Student: How does a binder grip a site where acidic side chains and small polar groups, all comfortable in water, lie beside aromatic rings? The target is a DUF1871 domain-containing protein from Bacilli.

Its sequence is: MNQMDNIEMNQKCVHLLEQWDPFSYGTDSYSTETADVVAALQNIDDPTTLAKVIQRVYEYSFEQWIPFEQCVAIAYKLIAVKFEAKCII

The starting minibinder is: NPLSGKEILELFSDLGKDLLRALKADPNLSPEEVRAYKQKFLEEYSEARKKLSPEDAEKLRAMRLEFRAQFGRLFQEVVARDAARGGSSFYLNQ

Here is the predicted structure of the unmutated complex.
């Protein structure tokens, strides 16, 4: 994956996570968590594995567990973006 | 003598305030460093929490959430500054 494709993938994933806003704190309340999830996404292709990471990242920051089904739902969206990027060369 | 619950809460509050002030004053702070300092701060929270009664642990949790939000805002400011200086576009706000 070249530098340009990875940057575009990361920006789309950051946007999806910001819009997700799982605690209704506003889209700008998650910038470090969003960055942590996108970093983990670089090396994770399995949505269930990514969902566990998402749940842990947000729990570590907010001391609240997001229901796992919600974490799986957003994980599938992020993995879809990652696979779209791979299909571009 | 072990620190009282009140003393632990005061030290944690001072730690968060002093750290954020120093980081905001650093003209060369990177987005990655903000994430790293947030991580260290949350580790200090975890250690402090173990020493507290349930009542005091709840007060500490409220402080943690407030400081965590301040780290998030600092991260956004640092990303914007880094982009304006021609730095990495990895975390662009647009």
């Amino acid at each position: 994956m070249n530098q340009m494709d990875n940057i575009e993938m990361n920006q789309k994933c950051v946007h999806l996570l910001e819009q997700w806003d799982p605690f209704s704190y506003g889209t700008d309340s998650y910038s470090t968590e969003t960055a942590d999830v996108v970093a983990a996404l670089q090396n994770i292709d399995d949505p269930t594995t990514l969902a566990k990471v998402i749940q842990r990242v947000y729990e570590y920051s907010f001391e609240q567990w997001i229901p796992f089904e919600q974490c799986v739902a957003i994980a599938y969206k992020l993995i879809a973006v990652k696979f779209e990027a791979k299909c571009i060369i | 003598n072990p620190l009282s619950g009140k003393e632990i809460l005061e030290l944690f509050s001072d730690l968060g305030k002093d750290l954020l002030r120093a980081l905001k004053a650093d003209p060369n702070l990177s987005p990655e460093e903000v994430r790293a300092y947030k991580q260290k701060f949350l580790e200090e929270y975890s250690e402090a929490r173990k020493k507290l009664s349930p009542e005091d642990a709840e007060k500490l949790r409220a402080m943690r959430l407030e400081f965590r939000a301040q780290f998030g805002r600092l991260f956004q400011e640092v990303v914007a500054r880094d982009a304006a200086r021609g730095g990495s576009s990895f975390y662009l706000n647009q």

Tutor: It has to compensate for the water it displaces. Every structure and binding outcome here is computed rather than measured. Each mutant is compared with the parent, the best design so far.

Student: Would Glu43→Asp be a gain or a loss for binding?

Tutor: A large predicted gain, making this the parent. The starting design has no reliable docking position, whereas Asp43, in helix 2, hydrogen-bonds to target Tyr60 through both backbone and side chain. The shorter acid may fit better there.

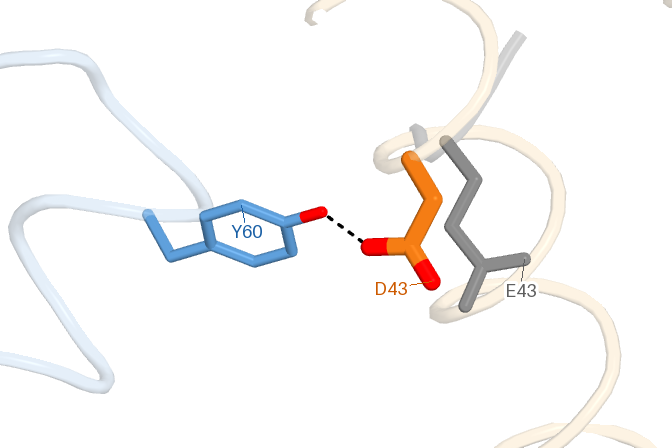
Glu43→Asp, with the old side chain gray, the new one orange and target Tyr60 blue. Dashes in these pictures mark polar contacts in a single prediction; the text follows the consensus of the predictions, so the two can differ.

Student: What is your best estimate for Arg68→His?

Tutor: It weakens binding, by this estimate. In helix 3, Arg68 forms a salt bridge with target Glu33, bonds to the Ser29 backbone and lies against Ser61 and Phe62. Histidine keeps only a Glu33 hydrogen bond and the Phe62 contact, perhaps for lack of reach.

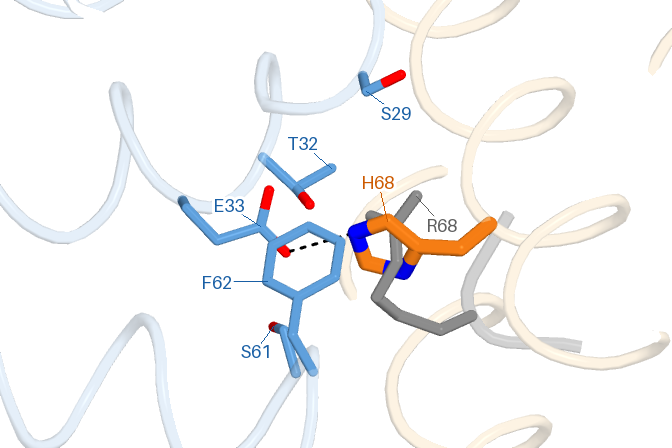
Arg68→His beside target Ser29, Glu33, Ser61 and Phe62.

Student: What happens to binding with Leu42→Ile and Phe71→Leu?

Tutor: It likely goes down. Position 42 still meets target Tyr60, but position 71 loses a faint touch on target Thr32, and binder Tyr45 lets go of target Glu63. Neither change can be blamed separately.

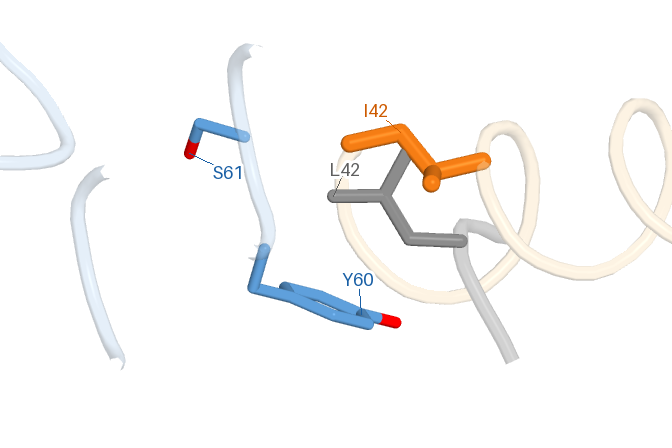
Leu42→Ile beside target Tyr60 and Ser61.

Student: Will the target be bound less tightly after Gln76→Lys?

Tutor: Yes, less tightly, as modelled. Either side chain rests on target Ser31, so the added charge on helix 3 finds no partner. Binder Tyr91 gains contact with target Ala35, while binder Tyr45 loses target Glu63.

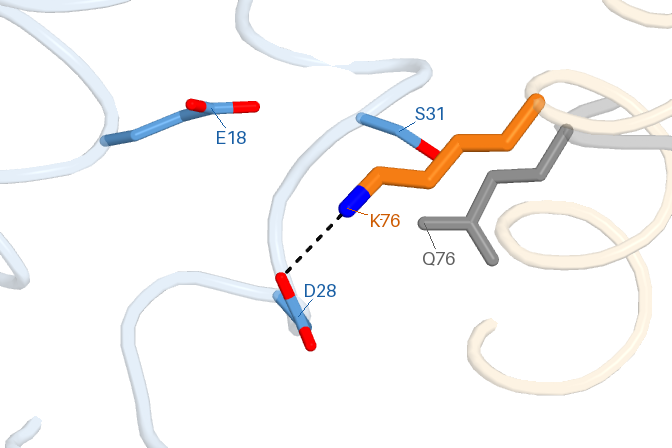
Gln76→Lys beside target Glu18, Asp28 and Ser31.

Student: Is Gly72→Ser a gain or a loss?

Tutor: A predicted loss. Serine keeps glycine's backbone hydrogen bond from helix 3 to target Ser31 and adds further bonds to that residue, so the contacts don't explain the result.

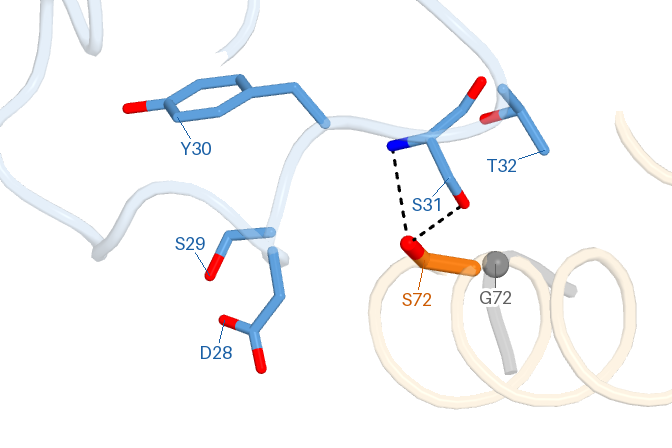
Gly72→Ser beside target Asp28 through Thr32.

Student: Would you expect Arg35→Gln to strengthen, weaken or preserve binding?

Tutor: To weaken it greatly. Arg35, in helix 2, lies against target Ala35 and pairs with Asp36. With neutral glutamine no dependable complex emerges, suggesting that the salt bridge is an anchor.

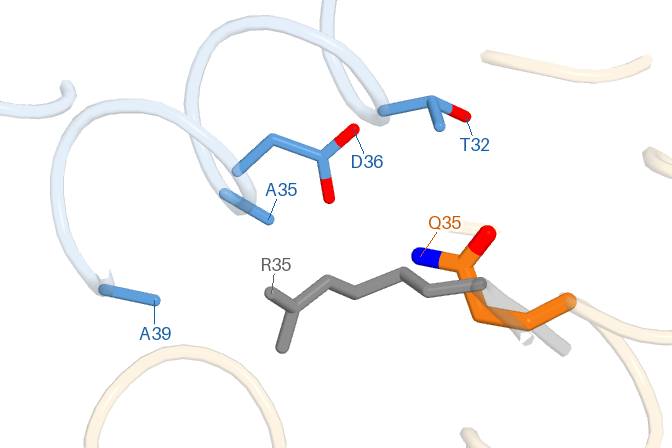
Arg35→Gln beside target Thr32, Ala35, Asp36 and Ala39.

Student: What happens when Arg68→His, Ala69→Leu, Gly72→Ser and Gln76→Lys come together?

Tutor: Binding likely goes up sharply, and this becomes the parent. Leu69 reaches target Tyr25 and Ser29, where alanine had no lasting contact. Ser72 bonds to the target backbone from Asp28 to Ser31. Lys76 pairs with target Glu18 and touches Asp28, while His68 bonds to target Glu33 and lies against Ser61 and Phe62.

Three of these changes lose individually. Leucine's added nonpolar contact may seat helix 3 so that they become useful, but no mutant isolates it.

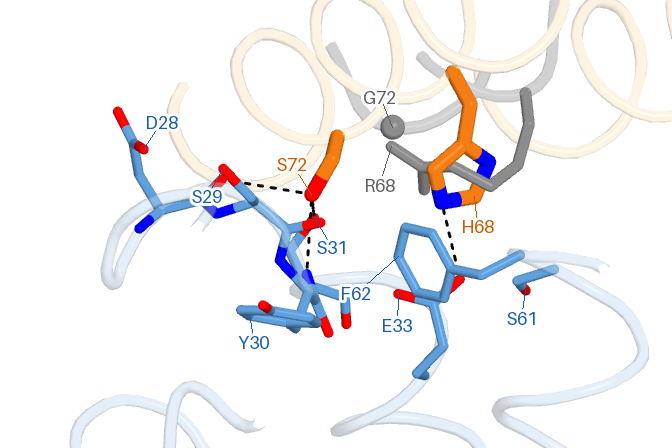
Arg68→His and Gly72→Ser beside target Asp28 through Ser31, Glu33, Ser61 and Phe62.

Student: Is the target held less tightly after Arg61→Asp and Leu69→Phe?

Tutor: Yes, far less tightly by prediction, with no convincing complex. Arg61, in helix 3, pairs with target Glu63 and bonds to the backbone of Phe62 and Glu63. Aspartate could repel that acid, and phenylalanine could crowd leucine's place against target Tyr25 and Ser29.

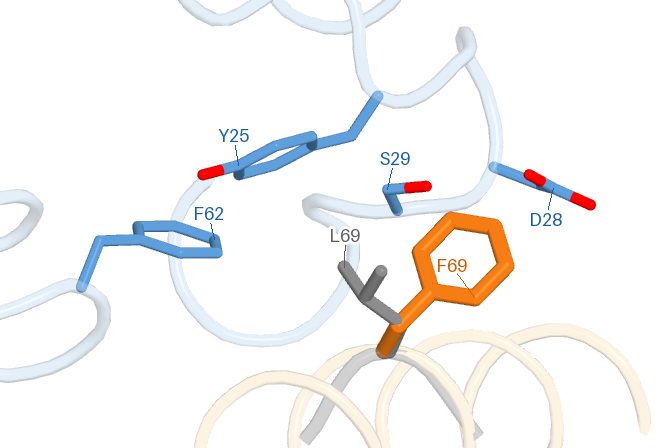
Leu69→Phe, overlaid on the parent's pose, beside target Tyr25, Asp28, Ser29 and Phe62.

Student: Would Tyr45→Met, His68→Asp, Leu69→Pro and Ser72→Ala be a gain or a loss?

Tutor: A large computed loss, leaving the binder's placement uncertain. Gone are the hydroxyls that bond to target Glu63 and the backbone around Ser29. Aspartate would also face target Glu33, and proline may distort helix 3. Any of these could contribute.

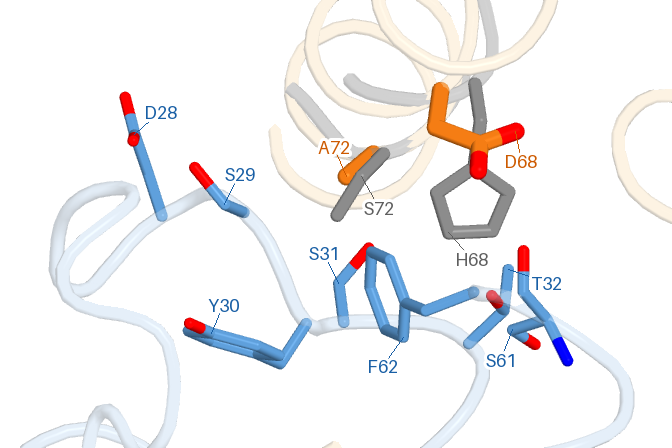
Ser72→Ala and His68→Asp, overlaid on the parent's pose, beside target Asp28 through Thr32, Ser61 and Phe62.

Student: How do you estimate Lys38→Asn affects binding?

Tutor: It strengthens it, by this estimate, and is carried forward. Lys38, in helix 2, bonds to target Thr32 and pairs with Glu33, whereas asparagine has no persistent partner. The contacts leave this gain unexplained.

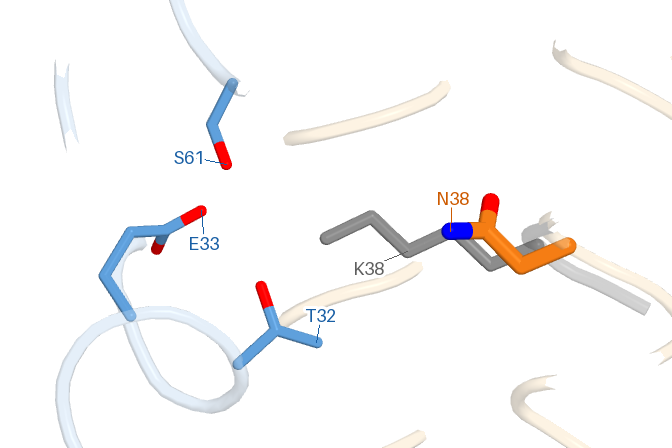
Lys38→Asn beside target Thr32, Glu33 and Ser61.

Student: What happens in the His68→Phe mutant?

Tutor: Binding likely drops. Phenylalanine still lies against target Ser61 and Phe62 but cannot hydrogen-bond to Glu33. That acid probably needs a polar neighbour.

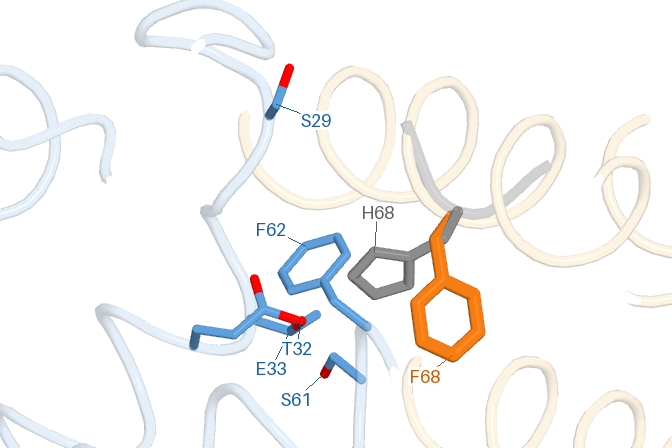
His68→Phe beside target Glu33, Ser61 and Phe62.

Student: Will Asn93→Gln loosen binding?

Tutor: No, it is predicted to be about equally tight, so the parent stays. This loop asparagine only grazes target Ile7, and glutamine makes no lasting contact, so little seems at stake.

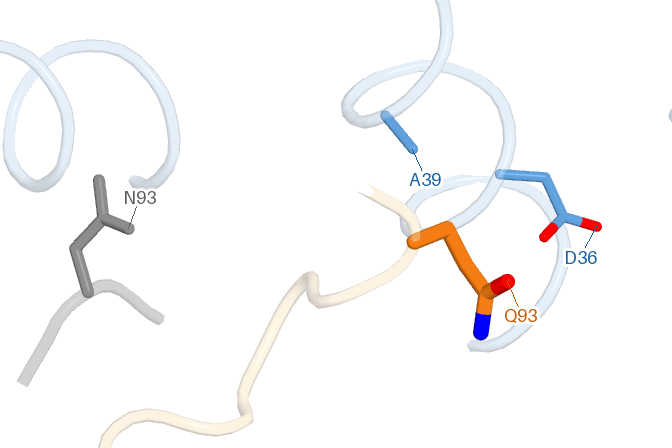
Asn93→Gln, with the parent overlaid on the new pose, near target Asp36 and Ala39.

Student: Are Arg35→Phe and Arg73→Asn together a gain or a loss?

Tutor: A large predicted loss, with no trustworthy docking. The mutant gives up the arginine that pairs with target Asp36 and the one resting on target Asp28. Both may matter on this acidic surface.

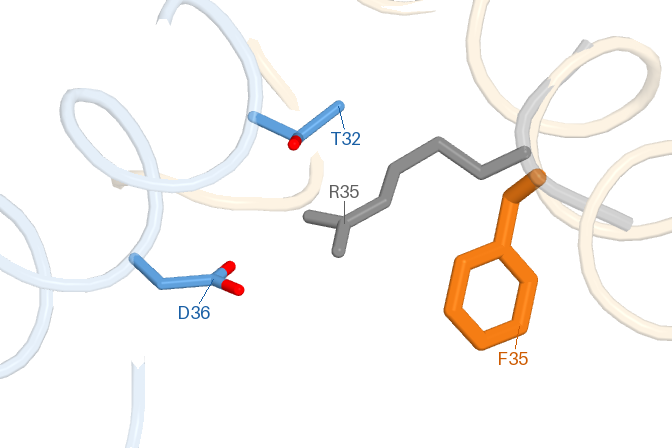
Arg35→Phe, overlaid on the parent's pose, beside target Thr32 and Asp36.

Student: Does Asn93→Ser strengthen, weaken or preserve binding?

Tutor: It roughly preserves it, by this estimate, and is not kept. The loop trades a glancing contact with target Ile7 for an equally faint one with target Asn10.

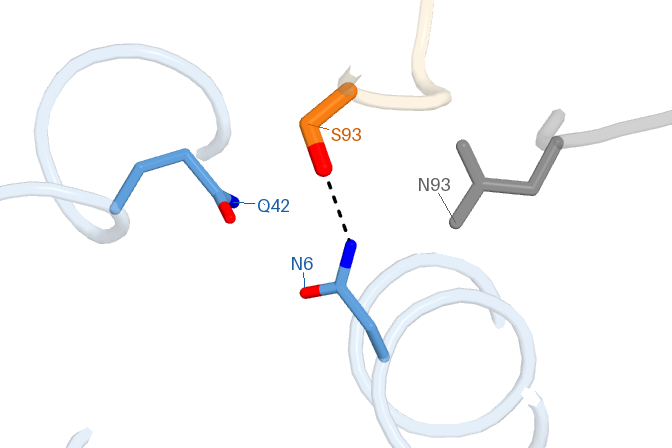
Asn93→Ser, with the parent overlaid on the new pose, near target Asn6 and Gln42.

Student: What does His68→Lys do to binding?

Tutor: It likely goes down steeply. Lysine forms a salt bridge with target Glu33, bonds to Thr32 and keeps Phe62, but no longer meets Ser61. A compact polar ring may fit this parent better, though the contacts hardly explain so large a drop.

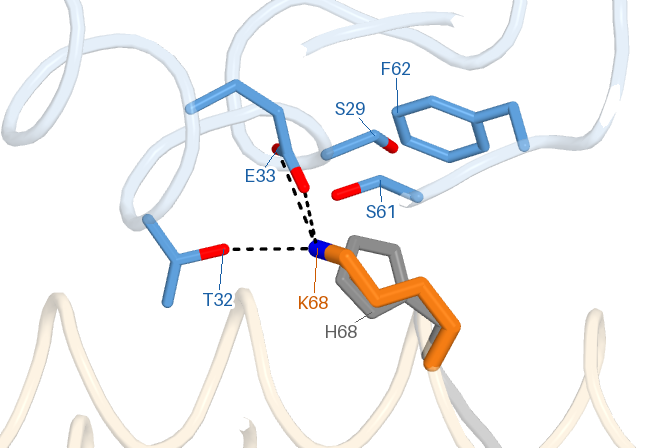
His68→Lys beside target Thr32, Glu33, Ser61 and Phe62.

Student: Will the target be bound less tightly after Arg35→Ala, Phe71→Tyr, Arg73→Gln and Asn93→Asp?

Tutor: Yes, much less tightly, as computed, and the binder shifts. Tyr71 gains target Thr32, but Ala35 merely brushes target Tyr60, and positions 73 and 93 lose their contacts. Losing the bridge to target Asp36 is again a plausible cause, though not isolated here.

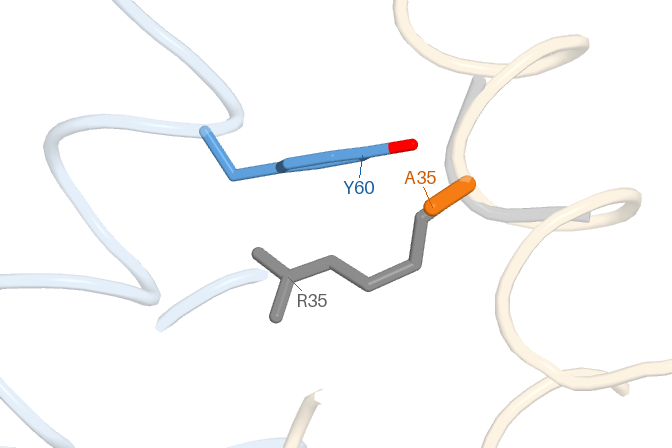
Arg35→Ala, with the parent overlaid on the new pose, near target Tyr60.

Student: Would Tyr91→Val be a gain or a loss?

Tutor: Neither one, by prediction, so the parent stands. Tyrosine in this loop rests on target Ala35, while valine just skims target Asn10 and Val38. The ring appears dispensable.

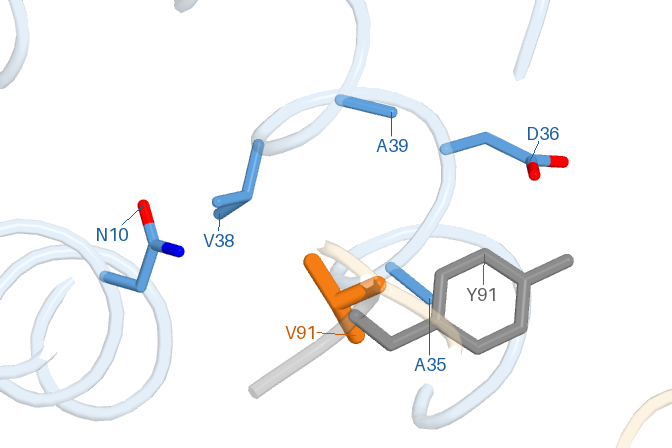
Tyr91→Val beside target Asn10, Ala35 and Val38.

Student: And your estimate for Phe71→Met with Tyr91→Ile?

Tutor: Stronger binding is expected, and both are carried forward. Ile91 covers target Val38 as well as Ala35, a nonpolar patch suited to a branched hydrocarbon. Neither residue at 71 holds steady contact. Elsewhere, binder Asp43 regains target Tyr60 while binder Tyr45 loses target Glu63. The credit cannot be divided between the changes.

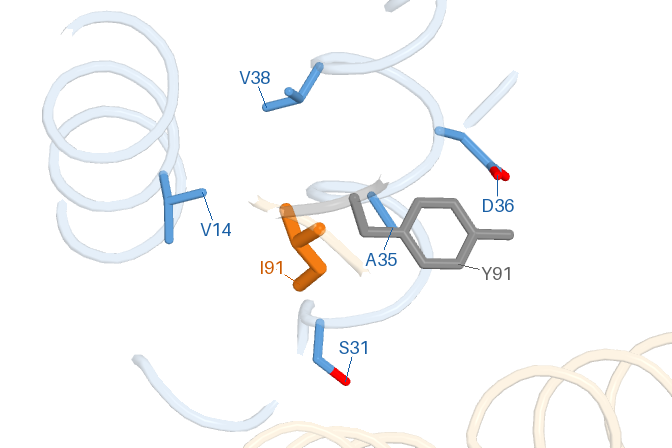
Tyr91→Ile beside target Val14, Ala35 and Val38.

Student: What happens with Glu10→Ala, Met63→Gln, Ser72→Gly and Lys76→Gln?

Tutor: Binding likely falls a long way, and no reliable arrangement remains. Binder Glu10, in helix 1, and Met63, in helix 3, have no regular target partners. The reversions remove serine's bond to the target Ser29 backbone and lysine's bridge to target Glu18. Those are plausible causes, although effects on the binder's fold remain possible.

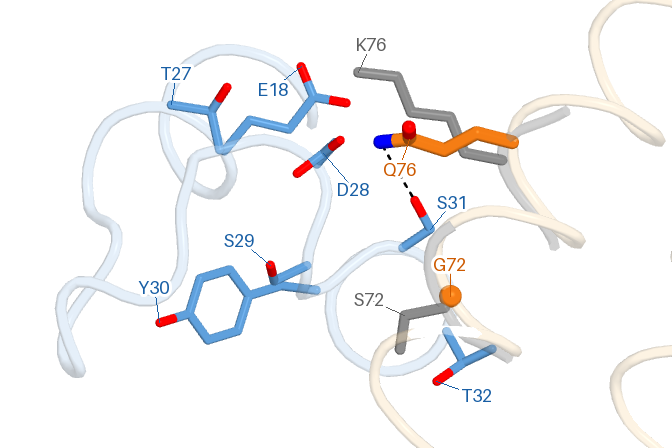
Ser72→Gly and Lys76→Gln beside target Glu18 and Thr27 through Thr32.

Student: Which design comes out best overall?

Tutor: The one carrying Glu43→Asp, Arg68→His, Ala69→Leu, Gly72→Ser, Gln76→Lys, Lys38→Asn, Phe71→Met and Tyr91→Ile. It is predicted to bind far better than the start, with a confidently modelled interface.

Its sequence is: NPLSGKEILELFSDLGKDLLRALKADPNLSPEEVRAYNQKFLDEYSEARKKLSPEDAEKLRAMRLEFHLQMSRLFKEVVARDAARGGSSFILNQ

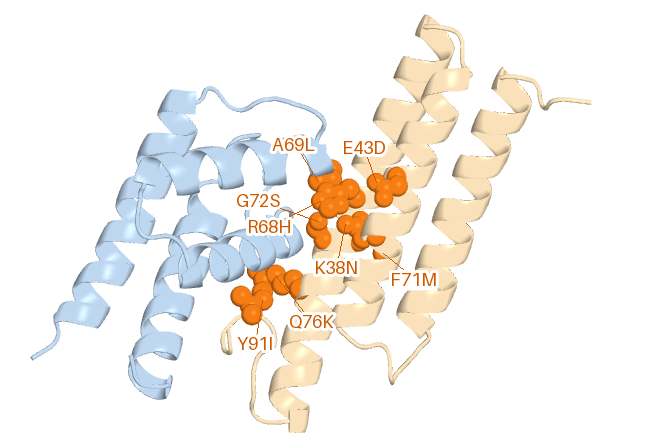
The final complex, with the target pale blue, the binder pale orange and side chains that differ from the start as orange spheres.

Student: So what does this target want from a binder?

Tutor: The predictions favor positive charges facing its acids: binder Arg35 at target Asp36, Lys76 at target Glu18, Arg73 at target Asp28, and Arg49, Arg61 and Arg64 around target Glu63. They favor short Asp43 against target Tyr60, and nonpolar Leu42, Leu65 and Leu69 on the target's aromatic rings. On helix 3, the polar ring of His68 and the hydroxyl of Ser72 are favored as a set with Leu69 and Lys76. Ile91, introduced with Met71, covers target Ala35 and Val38, while position 93 tolerates other neutral polar residues.

They disfavor replacing Arg35, putting phenylalanine or lysine at 68, and combinations that set acid against acid or proline in helix 3. Nor do they reward every polar contact: Ser72 alone adds bonds and loses, while Asn38 gives up a salt bridge and gains.